Substitutions in a minibinder against a TIGR00725 family protein

An arginine flanked by aspartates marks this site on the target, a TIGR00725 family protein (or possibly one domain of it). Nearby lie a proline and tyrosine pair and a glycine-rich loop. All structures and binding outcomes here are computed, not measured.

Target sequence: MQVGVIGSGSCYDDVCEFAFRLGQLLAERGCVVINGGLGGVMEAVSRGVSSRGGVAIGIVPGKDRRDANPYCKYVIATNMGHARNMIIVHSSDVLVAVGGGYGTVSEMAIALKEGKRVVAYKPAVKLEGLIVVKTPEEAVSKALEGLE

Starting binder, 74 residues: MSLRELLRELVEIYGDRIMLNWLLRAFEADDDEFLARRARNADGRTRRIIRAYKRASRRERRRIRRFIRRLRRQ

A model of the two together, with the target as the first chain:
């Protein structure tokens, strides 16, 4: 089960805490977490996954694998810039969006258009089809419902 | 951020061996362009630590690296 986690390259208090706990829970369920490999939500979720011995894969936009946060177990350097976001969407069975701005909204919209389940915590806009949640436990439950 | 403040920030991540090891390797590489990229991509405490290291004198950088090595041994 490959779960894509999308969100801003910076995060604050409750958003960061959500991402960290989400990562822990996904790792405990045996999921592989796919993310953009950088800071903020990407780093927080990867740290959560790592803290439970799980696998986070960082898909970084540049040429240098060293750009990834230290908690990604594996790193793929793409040199694709923003286009790398499509790799995250296509490589995921389901996506969880954690806060975020325009970049996250764009990724959510693409994922929904491609028929993928998208669970969202504090989404900047409510797109038709999003499954909006309030806790990391609810996010994992909704993300994995019928897919385990 | 003063040297003392930076060292306090490092103590706050003492239990995170992954981050400590990563910081030490990054600092030992002596590659300011890489550190600048990493600071832009990092968040919170990590960004502050990297930026403070980049501003530090050569002597201060040596002290910071030595301090991280000490934290790792404990």
């Amino acid at each position: 089960m490959q779960v894509g986690v999308i969100g801003s390259g910076s995060c604050y208090d409750d958003v960061c805490e959500f991402a960290f706990r989400l990562g822990q829970l996904l790792a405990e369920r045996g999921c592989v977490v796919i993310n953009g490999g950088l800071g903020g939500v990407m780093e927080a979720v990867s740290r959560g996954v790592s803290s439970r011995g799980g696998v986070a894969i960082g898909i970084v936009p540049g040429k240098d694998r060293r750009d990834a946060n230290p908690y990604c177990k594996y790193v793929i350097a793409t040199n694709m810039g923003h286009a790398r976001n499509m790799i995250i969407v296509h490589s995921s069975d389901v996506l969880v969006a954690v806060g975020g701005g325009y970049g996250t909204v764009s990724e959510m919209a693409i994922a929904l258009k491609e028929g993928k389940r998208v669970v969202a915590y504090k989404p900047a806009v409510k797109l038709e089809g999003l499954i909006v949640v309030k806790t990391p436990e609810e996010a994992v439950s909704k993300a994995l419902e019928g897919l385990e | 951020m003063s040297l003392r403040e930076l060292l306090r920030e490092l103590v706050e991540i003492y239990g995170d061996r992954i981050m400590l090891n990563w910081l030490l390797r990054a600092f030992e590489a002596d590659d300011d362009e890489f550190l600048a990229r990493r600071a832009r991509n990092a968040d919170g405490r990590t960004r502050r630590i990297i930026r403070a290291y980049k501003r530090a004198s050569r002597r201060e950088r040596r002290r910071i690296r030595r301090f991280i090595r000490r934290l790792r041994r404990q």

The binder's D16, I18, M19 and W22 gather around target P70 and Y71. Its third helix places F34 against target R66, R37 between target D64 and D67, and N41 beside target L38 and G39. Each mutant is made from and compared with the reference, the best design so far, which at first is the starting binder.

What does D43S do in the loop after the binder's third helix?

Result: The mutant scores below the reference and is dropped. The aspartate rests on target S10 and hydrogen bonds to the backbone of C11, whereas serine only grazes G40. In this setting the shorter side chain seems to give up a useful hold.

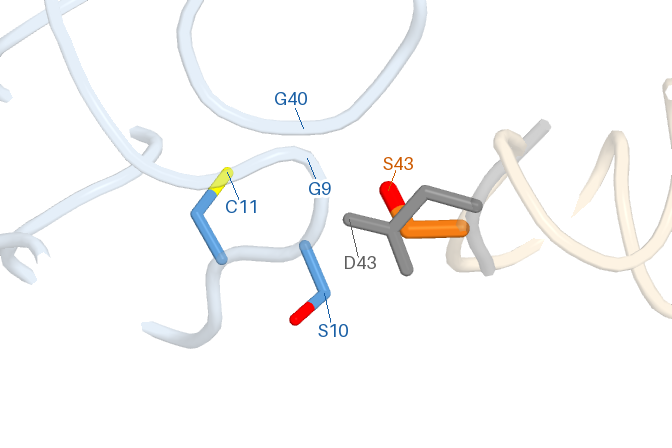
D43S near target G9, S10, C11 and G40, with the old side chain gray, the new one orange and target residues blue. Here and below, any dashes link polar atoms that lie close in one sampled model; only those that persist from model to model count as bonds in the text.

How does R37I, in the third helix, fare?

Result: Predicted binding is far weaker, and the model cannot place the binder reliably. Although close to the like charge of target R66, the arginine forms salt bridges with D64 and D67. Isoleucine cannot pair with these acids, which probably explains the loss.

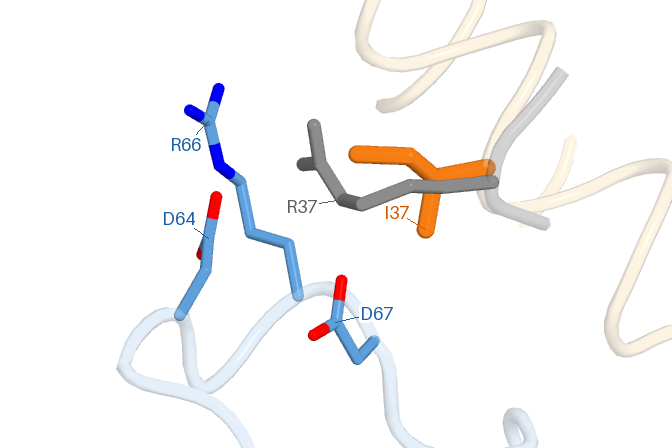
R37I beside target D64, R66 and D67.

What about F34L, one turn earlier?

Result: It outperforms the reference in silico and replaces it. Leucine lies against target R66, as phenylalanine does. Binder W22 now hydrogen bonds to the backbone of target A68 and touches N69, while binder R37 adds packing on D67. The smaller side chain may let its neighbors settle closer.

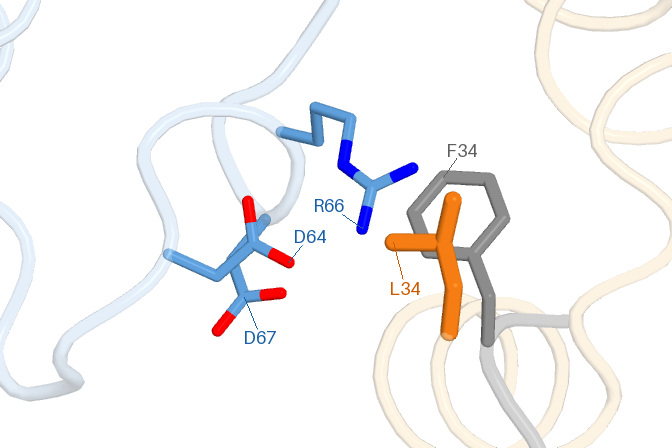
F34L beside target D64, R66 and D67.

What happens when D16N, in a loop, is combined with L34M?

Result: The pair scores below the reference and is set aside. Asparagine keeps the hydrogen bond to target Y71 but loses the packing against it. Methionine still meets target R66, and binder D31 comes near the like charge of target D64. Either substitution could be responsible.

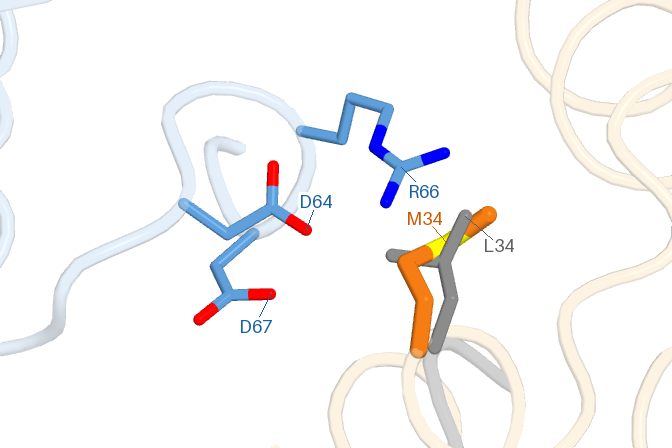
L34M beside target D64, R66 and D67.

How does M19L, in the second helix, fare together with D43S?

Result: Predicted binding is stronger, and both substitutions enter the reference. Methionine packs on target P70 and Y71, while leucine only brushes them. D43 by now merely skims target G9, S10, C11 and G40, so it may have little to lose; serine makes no lasting contact. Binder N41 loses its backbone hydrogen bond to target G39. These contacts do not explain the gain, and neither substitution can be credited alone.

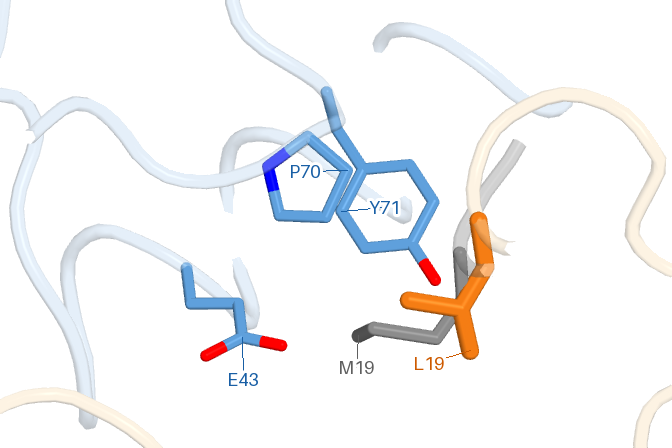
M19L near target E43, P70 and Y71.

What follows from A26V, also in the second helix?

Result: The mutant falls far below the reference, although neither residue steadily touches the target. Binder R38 shifts from the backbone of target R66 to D67, and binder W22 leaves target N69. Valine is bulkier and less suited to a helix than alanine, so it may disturb the binder's own packing.

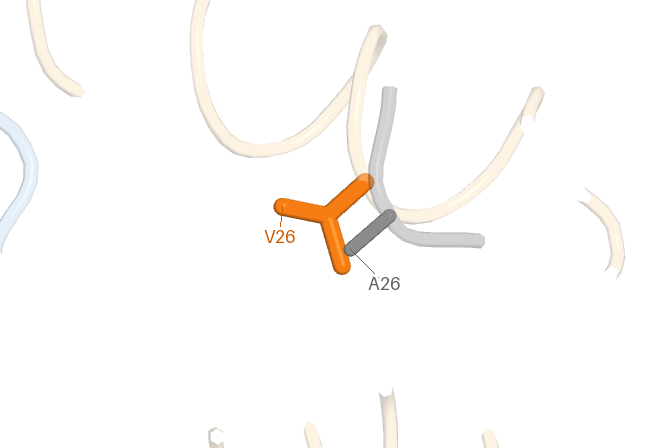
A26V, with no target residue close enough to draw.

What do R37Y and R38Q do together in the third helix?

Result: They underperform badly in silico, leaving no trustworthy model of the complex. In the reference, R37 pairs with target D64 and D67, and R38 hydrogen bonds to the backbone of R66. Removing the charge at 37 may suffice, as R37I suggests, but this mutant cannot separate the effects.

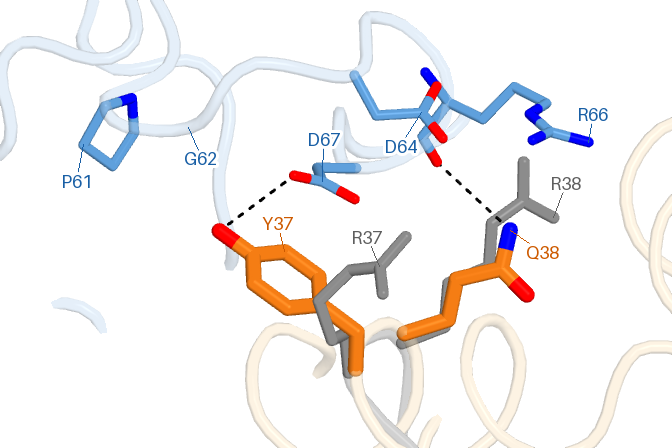
R37Y and R38Q near target P61, G62, D64, R66 and D67.

How does D31W, in the loop before that helix, compare?

Result: Predicted binding is much weaker, with no dependable docking. The aspartate forms a salt bridge with target R66. Tryptophan removes the charge and adds a large ring, and either change could unsettle this edge of the interface.

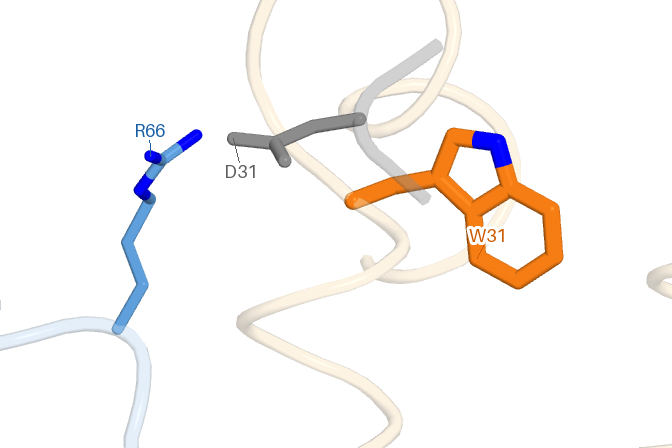
D31W, overlaid on the reference pose, beside target R66.

What is the effect of L19T?

Result: It scores far below the reference. Where leucine lightly touches target P70 and Y71, threonine hydrogen bonds to Y71, and binder D16 stops packing on that ring. The new bond apparently cannot replace a larger nonpolar side chain that also suits a helix better.

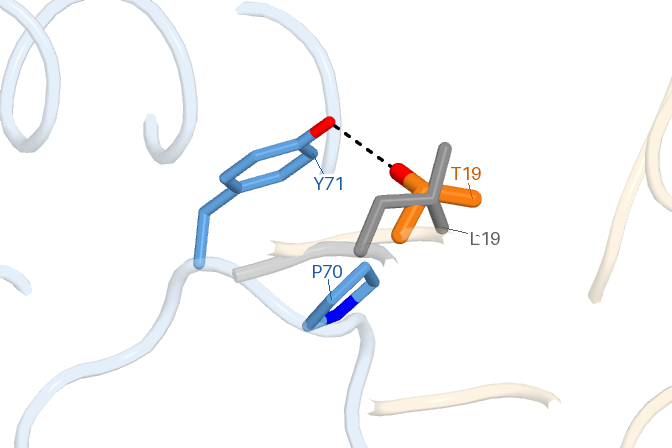
L19T beside target P70 and Y71.

And L19A, at the same position?

Result: Predicted binding is again far weaker. Alanine still grazes target P70 and Y71, and hydrogen bonds even appear from binder N41 to target G39 and from binder S43 to target E43. The contacts do not account for the drop. Taken with methionine, leucine and threonine, the outcome suggests that position 19 needs hydrophobic bulk.

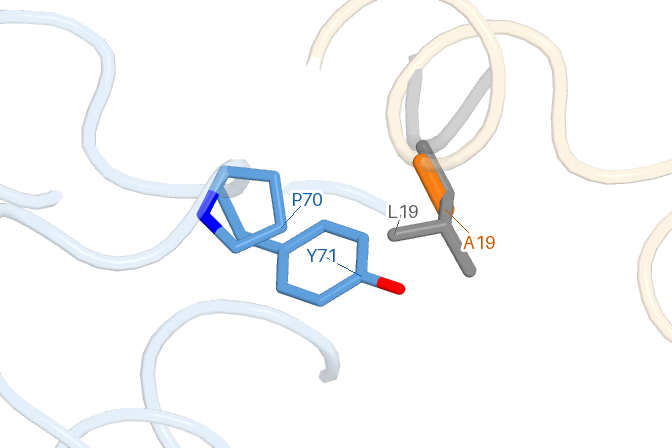
L19A beside target P70 and Y71.

What does R38E do in the binder's third helix?

Result: The mutant greatly underperforms in silico, and its placement becomes uncertain. Glutamate cannot donate arginine's hydrogen bond to the backbone of target R66. It also brings negative charge near target D67, so repulsion is a plausible cause.

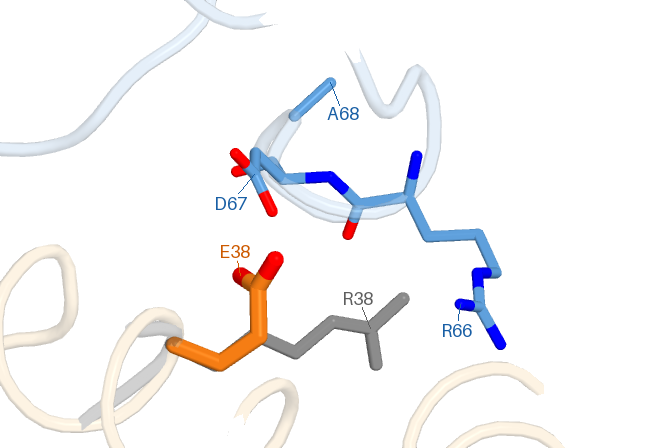
R38E, overlaid on the reference pose, near target R66, D67 and A68.

How does L34Y fare?

Result: It scores far below the reference. Tyrosine keeps the packing on target R66 and adds a hydrogen bond to its backbone. However, binder W22 loses target A68 and N69, and binder R37 stops packing on D67, undoing the gains seen with F34L. An aromatic ring here seems to hold the neighbors away.

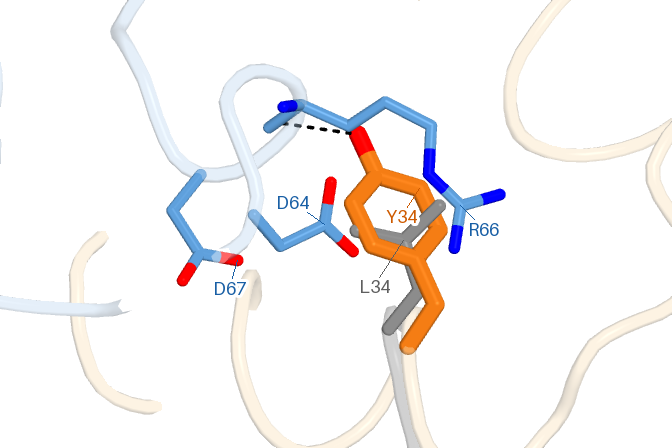
L34Y beside target D64, R66 and D67.

What comes of A42L, in the loop after the third helix?

Result: Predicted binding is stronger, and this mutant becomes the reference. Alanine has no stable contact, whereas leucine reaches target L38 and N69, probably covering unused surface. Binder R38 now packs on target R66, binder N41 regains its backbone bond to G39, and binder S43 rests on G39. Binder W22 loses target A68 and N69, so those contacts appear dispensable.

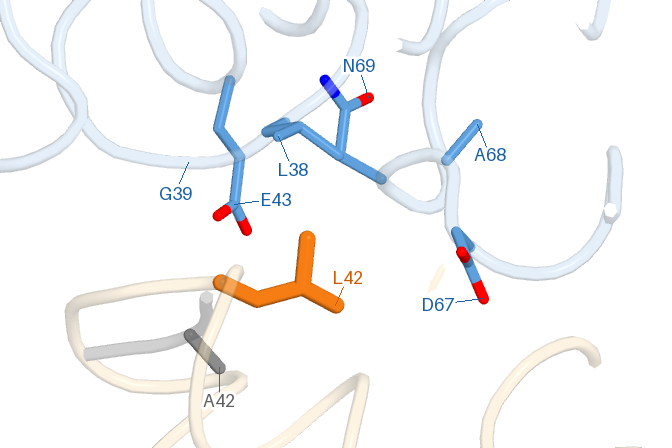
A42L near target L38, G39, E43, D67, A68 and N69.

What does R58P do in the binder's fifth helix?

Result: It scores about level with the reference, which stays. Neither residue engages the target. Proline often disrupts helices, but the prediction tolerates it here.

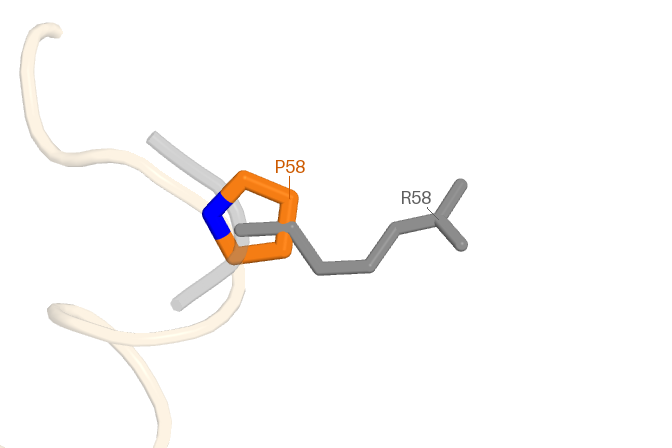
R58P, with no target residue close enough to draw.

What about R38V in the binder?

Result: Predicted binding is essentially unchanged, and the arginine is retained. Valine gives up the hydrogen bond and packing with target R66 and leans on D67 instead. That bond therefore seems optional, which points to the negative charge as the trouble with R38E.

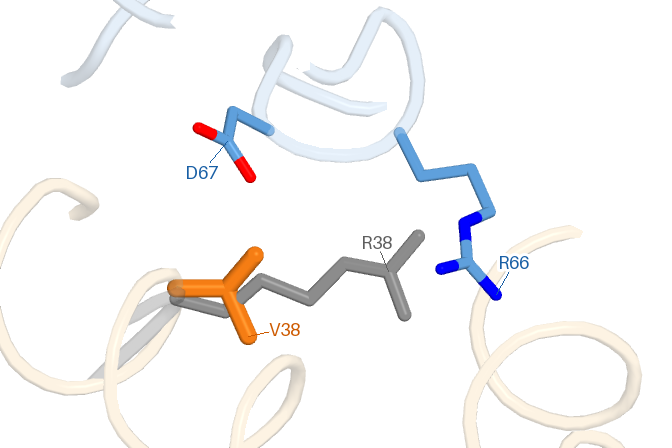
R38V beside target R66 and D67.

How does R58P fare alongside I64V, both in the binder's fifth helix?

Result: The pair performs much like the reference in silico and is not adopted. Neither position holds a contact with the target before or after, consistent with the lack of effect.

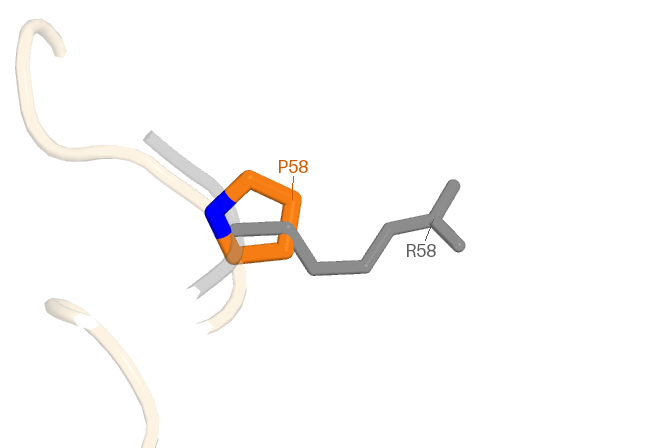
R58P, with no target residue near enough to show.

The best design overall carries M19L, F34L, A42L and D43S. It scores far above the starting binder, and its interface is predicted with confidence. In this model, binder S43 hydrogen bonds to target G40 and E43, while binder T46 hydrogen bonds to E43 and packs on P70.

Final sequence: MSLRELLRELVEIYGDRILLNWLLRAFEADDDELLARRARNLSGRTRRIIRAYKRASRRERRRIRRFIRRLRRQ

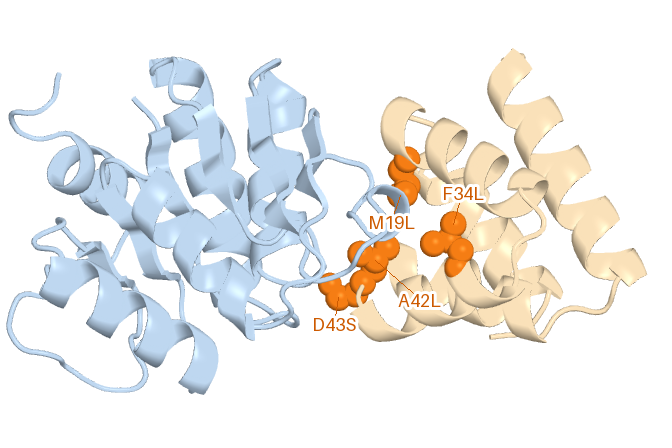
The final complex, with the target pale blue, the binder pale orange and side chains that differ from the start as orange spheres.

For this target, the predictions favor complementary charges: arginine at binder position 37 for target D64 and D67, and aspartate at 31 for target R66. They favor leucine at 34 against target R66, leucine at 42 against target L38 and N69, and a sizable nonpolar residue at 19 by target P70. Binder D16, I18 and W22 complete the cover of target P70 and Y71, and N41 holds the glycine-rich loop, though none is tested alone. Position 38 accepts arginine or valine, and the preference at 43 seems to depend on context. The predictions argue against losing the charge at 31 or 37, an acid at 38, aromatic rings at 34, small residues at 19 and valine in place of alanine at 26.